# A nanobody against a lamin tail domain

A phenylalanine stands out on this site, set beside a leucine in a glycine-rich loop with charged residues nearby. It belongs to a lamin tail domain-containing protein from Luteolibacter yonseiensis, and the binder is a nanobody. Every structure and binding effect here is computed, not measured.

Target: MKMLSLALAAFAAATVASNAQVRVTEYSHKGLFGEYFEVAYLGATGTTQDLTGWKFNDNSGTASTGIALPAVILNPNQTVIVTEISAGLFEQAWYGERGVSAPASLVDYVENNQRNLGKTDEIRIFNAGGTQVDTVSITSALDTEDAPAVLNAARTSFVFASTVAGQFKAGAPAGNGPTGSPGIVAP

Starting nanobody: QVQLVESGGGLVQAGGSLRLSCAASGLTFSRAELGWFRQAPGKEREFVAAITTSGGTYYADSVKGRFTISRDNSKNTQYLQMNSLKPEDTAVYYCAAKDLGSSDDEKIRLYWGQGTQVTVSS

Predicted starting complex, target first:
């Protein structure tokens, strides 16, 4: 068993959010189809998470300067989307142009024109008490045009959505459309 | 410092054509994803067309086959050629750009123009 002590360290940091299980599960920080990120509740069946008082920020800020997430109650695998464009425009781009409805697991949106993501940045999630419970570090390895990234199955890192099953292209374009699964937690 | 300025809007009869232009200052289009959006009175803004830095294009289903987006990086300008116009194309059209290559800026923003009115009479 390799690195049990390392696993225990990650486990003690589980402290790691394994309890609350509110995570950023998808993001795209570039493109006209909308810079967005997806926050999901990954808790056990039969539990819920109330996002009232929860906030997000980029690497420039803290809980006190954060922007509120939608004040909704999430069941497991339900999501909210933080998006640079309006909810209507996001839905047109990701669902309407494909002739489908937004997934039922997408509960709500917030439009964010104030805490835009940079080329190297963080997405910070704060609970209602102001504790930072999730952090996504955006690195140059995932800094590509219209290339959404999803949290991997082990929930330890992000991979390009195009490498994961169950994703779809925004809009109805041939060729260069972004591939992702906003509103649906990737497997 | 980024300014996007649309031009070419106006009144046209159904079946007619218009060409919209969007010129930029403070932003280099060759590194930007560019697009057009529109907003009709009482409706939400909607996507119309986009063109990537590599030249890939996307269109809303409602305009596909009638509208063509293009860019001229040497003039820092993008265009929307609108053919076979219909009354439902009546809207304010907005130019949009997102710089995808700035390493000097911690934040990358989607920039919008002020809009140009297109009115299609029946």
């Amino acid at each position: 068993m390799k690195m049990l002590s390392l696993a225990l360290a990650a486990f003690a940091a589980a402290t790691v959010a394994s309890n609350a299980q509110v995570r950023v599960t998808e993001y795209s920080h570039k493109g006209l189809f909308g810079e967005y990120f997806e926050v999901a509740y990954l808790g056990a069946t039969g539990t819920t998470q109330d996002l009232t008082g929860w906030k997000f920020n980029d690497n420039s800020g803290t809980a006190s300067t954060g922007i509120a997430l939608p004040a909704v109650i999430l069941n497991p695998n339900q999501t909210v989307i933080v998006t640079e464009i309006s909810a209507g425009l996001f839905e047109q781009a990701w669902y309407g142009e494909r002739g489908v409805s937004a997934p039922a697991s997408l509960v709500d949106y917030v439009e964010n024109n104030q805490r835009n993501l940079g080329k190297t940045d963080e997405i910070r999630i704060f609970n209602a008490g102001g504790t930072q419970v999730d952090t996504v570090s955006i690195t140059s390895a995932l800094d590509t045009e219209d290339a959404p990234a999803v949290l991997n199955a082990a929930r330890t890192s992000f991979v390009f959505a195009s490498t994961v099953a169950g994703q779809f292209k925004a809009g109805a374009p041939a060729g260069n459309g972004p591939t992702g699964s906003p509103g649906i937690v990737a497997p | 410092q980024v300014q996007l300025v649309e031009s070419g809007g106006g009144l046209v009869q159904a079946g007619g054509s218009l060409r919209l232009s969007c010129a930029a200052s403070g932003l280099t289009f060759s590194r930007a994803e560019l697009g057009w959006f529109r907003q009709a009175p009482g409706k939400e803004r909607e996507f119309v067309a986009a063109i990537t830095t590599s030249g890939g294009t996307y269109y809303a289903d409602s305009v596909k086959g009638r509208f063509t987006i293009s860019r001229d990086n040497s003039k820092n300008t993008q265009y929307l050629q609108m053919n076979s116009l219909k009354p439902e194309d009546t809207a304010v059209y907005y130019c949009a750009a997102k710089d995808l290559g700035s390493s000097d800026d911690e934040k990358i923003r989607l920039y919008w123009g002020q809009g140009t009115q297109v009115t299609v009479s029946s």

Numbering runs sequentially along each chain, and all changes are in the binder.

## CDR3 and the charged loops

Problem: What does E106S+I108Y, in CDR3, do to the starting design?

Solution: The mutant is predicted to bind better and becomes the current lead. Y108 keeps isoleucine's backbone hydrogen bond to target L117 and its packing on G118 and K119, while the ring also reaches H29 and K30. Position 106 only grazes the target either way. Broader packing may explain the gain, though the changes come together.

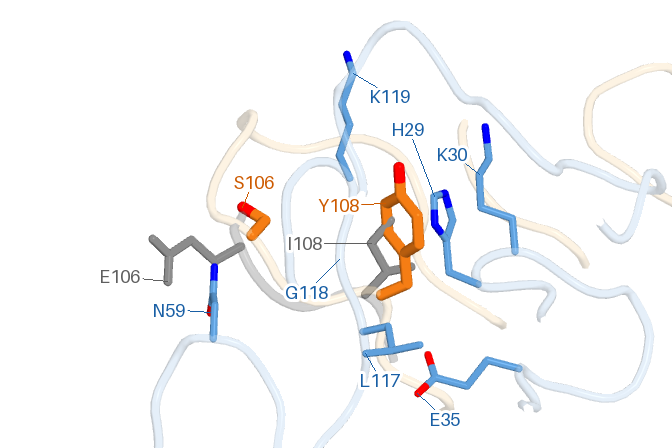
I108Y+E106S near target H29, K30 and L117 to K119, with old side chains gray, new ones orange and target residues blue. These views use one predicted model apiece and draw its polar contacts as dashes; only those that persist from model to model count as bonds in the text.

Problem: How does the current lead take T53I+K98R, in CDR2 and CDR3?

Solution: Computed binding drops sharply, and no reliable pose emerges. In the lead, T53 has no lasting contact, while K98 forms salt bridges with target E35 and E84. Arginine keeps the charge but may fit poorly; isoleucine could also be responsible.

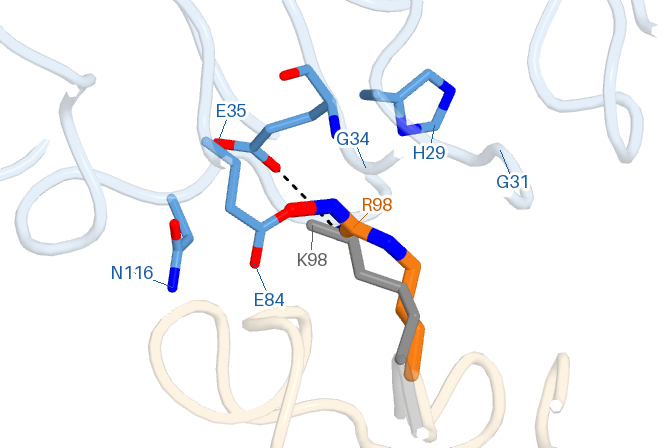
K98R near target E35 and E84.

Problem: What happens with L100N, in CDR3?

Solution: It is predicted to bind far worse. Asparagine, like leucine, rests against target K30, and it adds a hydrogen bond to E145. That bond may not repay the loss of a nonpolar surface against lysine's hydrocarbon stem.

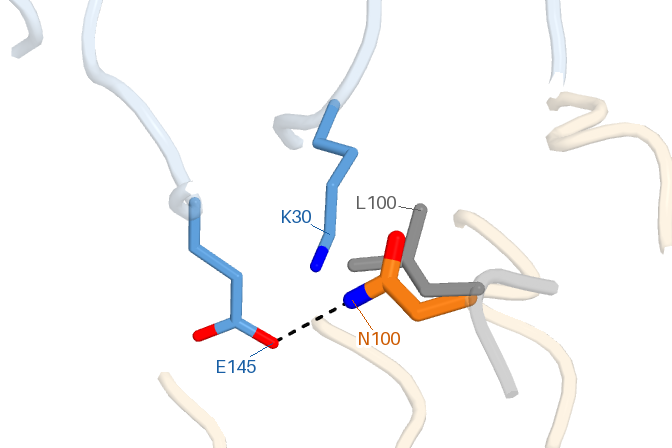
L100N beside target K30 and E145.

## The polar patch under CDR3

Problem: Where does S103T+K107R+Y108H take the lead?

Solution: Computed binding falls steeply, leaving the pose uncertain. In the lead, S103 only brushes target K119, K107 pairs with target D58 and D121, and Y108 packs broadly. A bulkier charged group or a smaller ring could disturb this patch, but neither is tested alone.

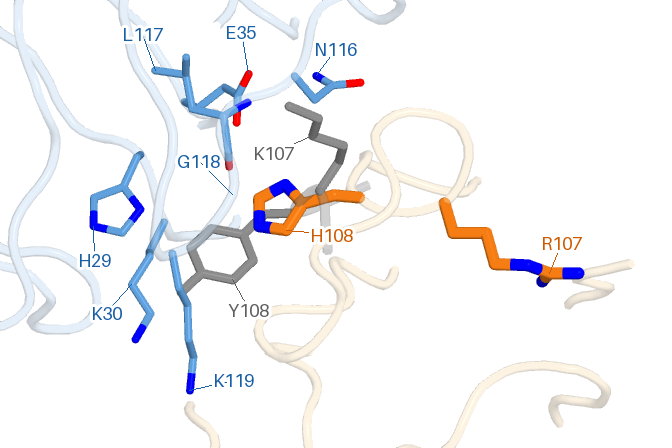
Y108H+K107R near target H29, K30 and N116 to K119.

Problem: And K98Y+L110H, at the two ends of CDR3?

Solution: This mutant is predicted to bind much worse and has no dependable pose. Both original side chains lie against target E84. Tyrosine cannot make lysine's salt bridges, and histidine is more polar than leucine, so either could hurt.

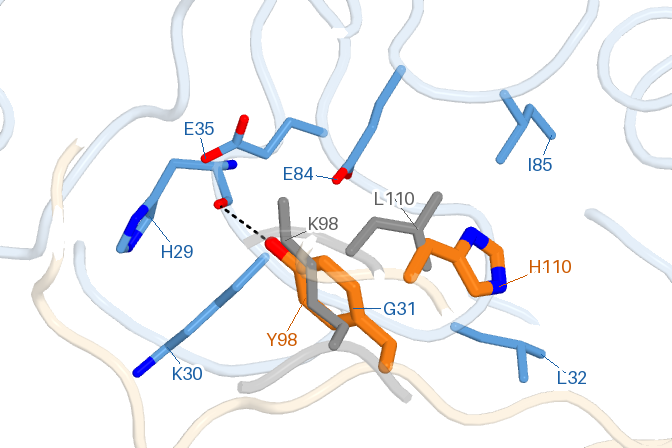
K98Y+L110H near target E35, E84 and I85.

Problem: What follows from K98I+Y108K+R109F?

Solution: Computed binding goes far down, with no trustworthy placement. The mutant removes K98's charge and R109's hydrogen-bonding group, which meets target N116 in the lead. It also puts a positive charge where tyrosine lay against target K30 and K119. Their separate costs are unknown.

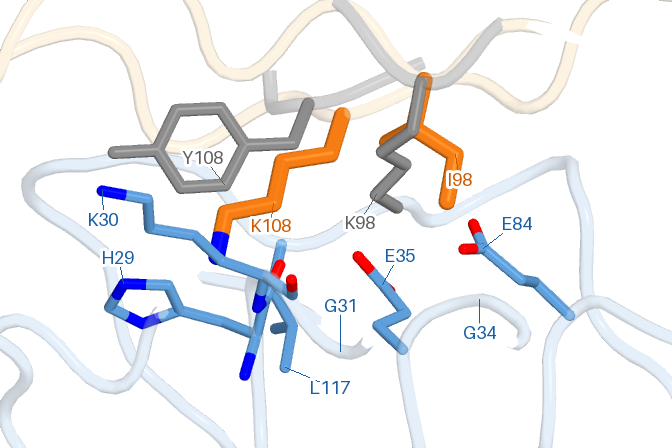
Y108K+K98I overlaid on the lead's pose, near target K30, E35 and E84.

Problem: What does K107L do alone?

Solution: It is predicted to bind far worse, and the model cannot settle on a pose. Besides its salt bridges to target D58 and D121, lysine hydrogen-bonds to N59 and packs on N116. Leucine offers no charge or side-chain hydrogen bond, which probably leaves this acidic spot unsatisfied.

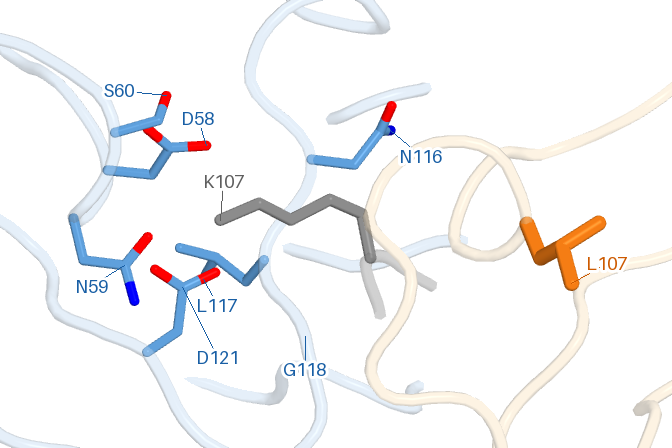
K107L overlaid on the lead's pose, near target D58, N59, N116 and D121.

Problem: How does T53S+Y108R+L110F fare?

Solution: Computed binding declines heavily, again without a credible pose. Arginine may be repelled by the target lysines that Y108 covers, and phenylalanine may crowd target E84. T53 has no stable contact to lose, but no change is isolated. The lead still carries only E106S+I108Y.

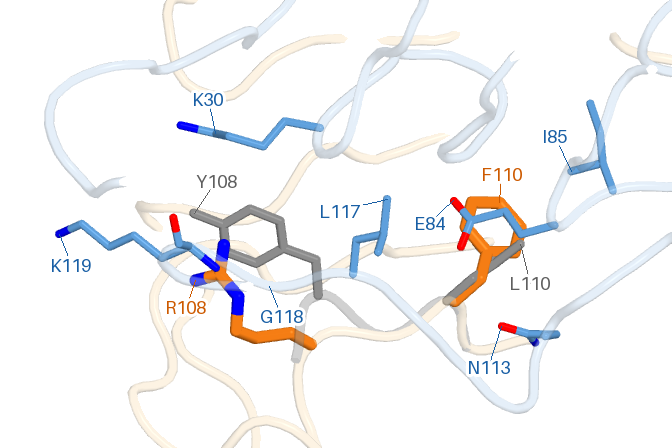
Y108R+L110F overlaid on the lead's pose, near target K30, E84 and K119.

## CDR2 and the far end of CDR3

Problem: What is the effect of T52K, in CDR2?

Solution: Computed binding goes up, making this the current lead. Threonine scarcely touches target L32, whereas lysine packs on target N176 and hydrogen-bonds to its backbone. Framework F37 also gains contact with target L32 and F33. Lysine's longer reach plausibly helps.

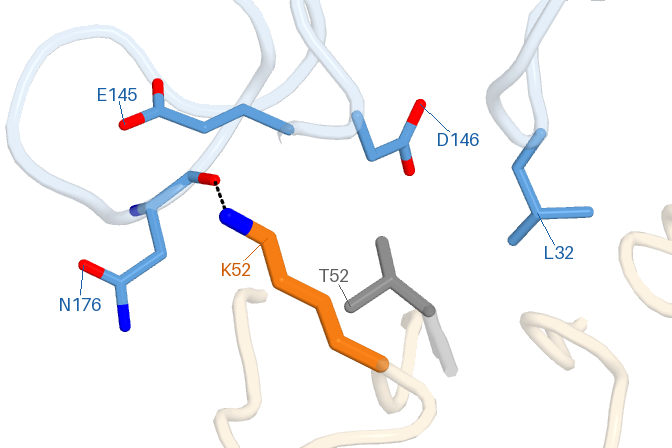
T52K among target L32, E145, D146 and N176.

Problem: What about R109A, in CDR3?

Solution: The mutant is predicted to bind worse. Arginine now only skims target E84, N113 and N116, and alanine holds no contact, so local interactions explain little. The framework loses packing on target F33, L89 and G171, suggesting an indirect effect on how the nanobody sits.

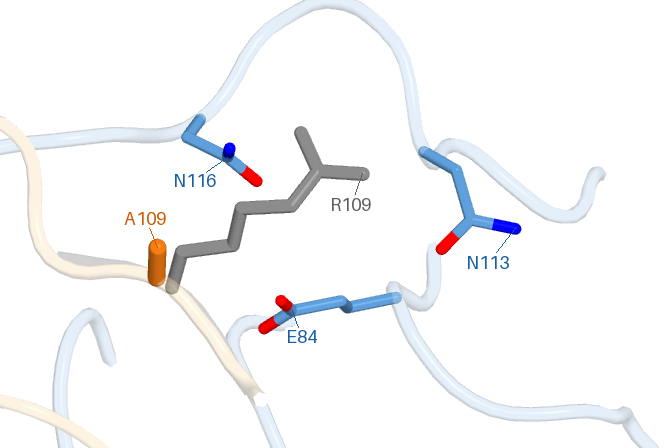
R109A near target E84, N113 and N116.

Problem: How does the lead respond to Y108Q?

Solution: Computed binding goes down. In this lead, tyrosine spans target H29, K30, G118 and K119, hydrogen-bonds to D143 and pairs backbones with L117. Glutamine keeps only the packing on G118. Binder K52 gains a salt bridge to target D146, apparently too little to replace the ring.

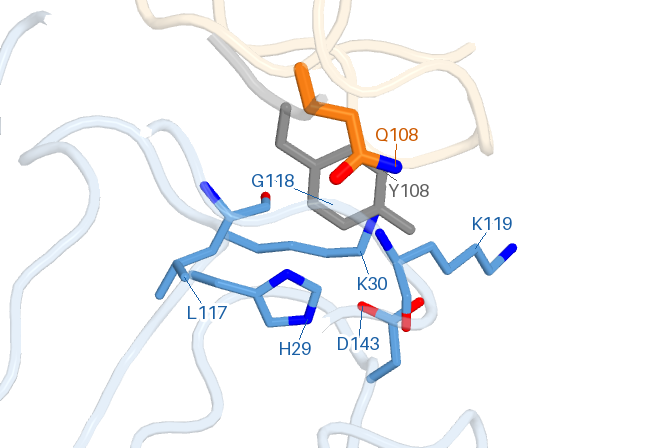
Y108Q near target H29, K30, L117 to K119 and D143.

## Around target E145 and N176

Problem: What comes of L100Y?

Solution: It is predicted to bind better and takes over as the current lead. Tyrosine keeps leucine's contact with target K30, extends onto E145 and hydrogen-bonds to the backbone of G31. A broad ring with a polar tip seems to suit this partly charged surface.

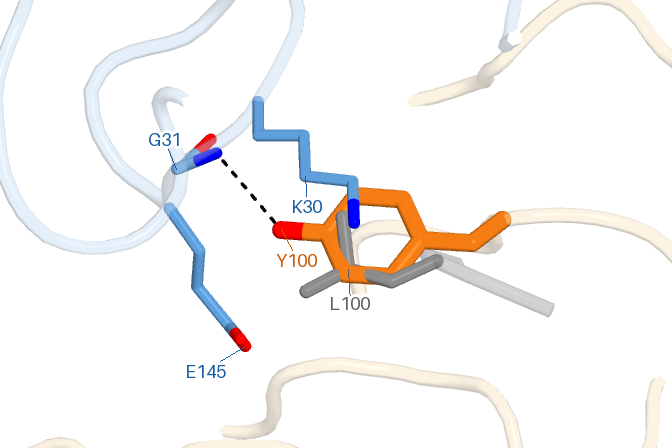
L100Y beside target K30, G31 and E145.

Problem: What results from T28S+Y58L+D105S, with changes across the three CDRs?

Solution: Computed binding rises, and the whole set is carried forward. At binder position 58, leucine keeps tyrosine's packing on target N176 and G177, trading F33 and P178 for A172. Positions 28 and 105 make no lasting contact before or after. Salt bridges from binder K52 to target D146 and from K98 to target E35 disappear, so the contacts do not readily explain the gain.

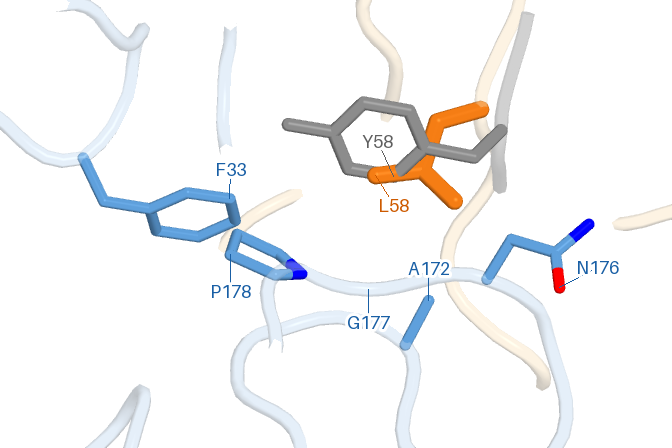
Y58L near target F33, A172 and N176 to P178.

Problem: What does the reversal K52T do here?

Solution: The mutant is predicted to bind worse. Lysine now lies against target E145 and D146, while threonine reaches only E145, which binder T53 and Y100 stop packing against. As in the forward change, a long, positive side chain appears to suit this acidic edge.

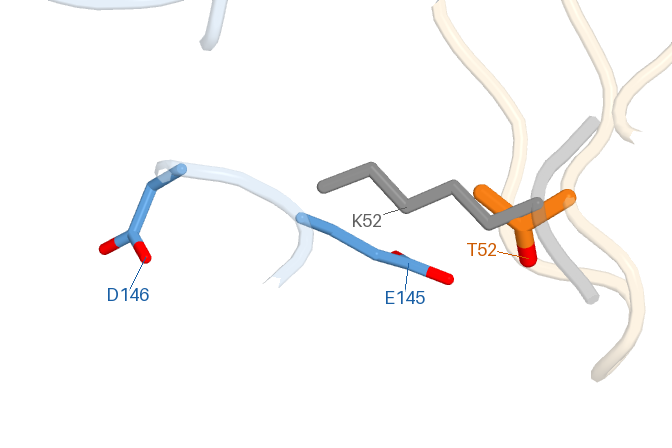
K52T beside target E145 and D146.

Problem: And Y100N?

Solution: Computed binding goes down markedly. Asparagine stays on target K30 and hydrogen-bonds to E145, but gives up tyrosine's packing on E145 and its bond to G31. Since asparagine also trails leucine, nonpolar bulk probably matters more here than that new bond.

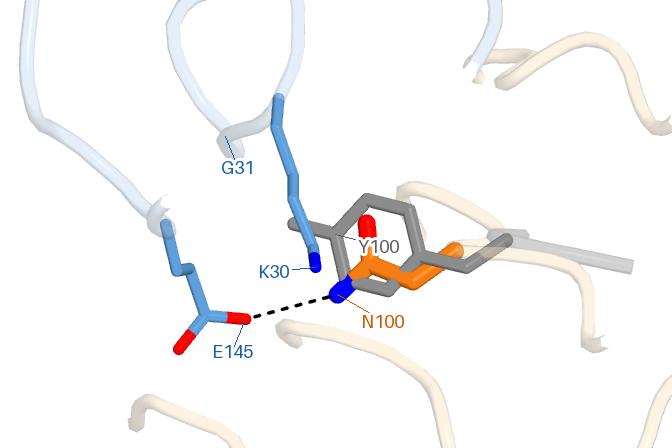
Y100N beside target K30, G31 and E145.

## The whole interface

The best design carries T28S+T52K+Y58L+L100Y+D105S+E106S+I108Y. It is predicted to bind far better than the start, with a confidently modelled interface.

Final nanobody: QVQLVESGGGLVQAGGSLRLSCAASGLSFSRAELGWFRQAPGKEREFVAAIKTSGGTLYADSVKGRFTISRDNSKNTQYLQMNSLKPEDTAVYYCAAKDYGSSDSSKYRLYWGQGTQVTVSS

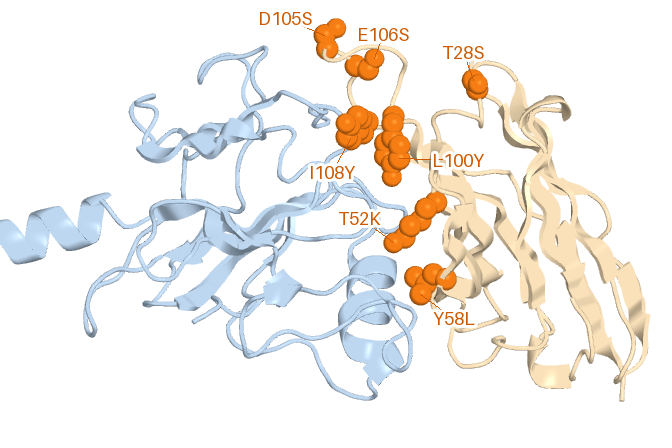
The final complex, with the target pale blue, the binder pale orange and changed side chains as orange spheres.

What does this target want? The predictions favor tyrosines at binder positions 100 and 108, packing on target K30 and hydrogen-bonding to G31 and D143 respectively. They favor lysine at 107, facing target D58 and D121, and at 52, beside target E145 and D146. R109 is worth keeping despite its faint contacts.

K98 and L110 against target E84 also look worth preserving, although they are only changed in combinations, as is L58 on the target's N176 loop. Framework F37, F47 and W112 cover the nonpolar patch of target L32, F33 and L89, and go untested.

The predictions argue against asparagine at 100, glutamine at 108, leucine at 107 and threonine at 52. Less certainly, they warn against a positive charge at 108, between the target's lysines.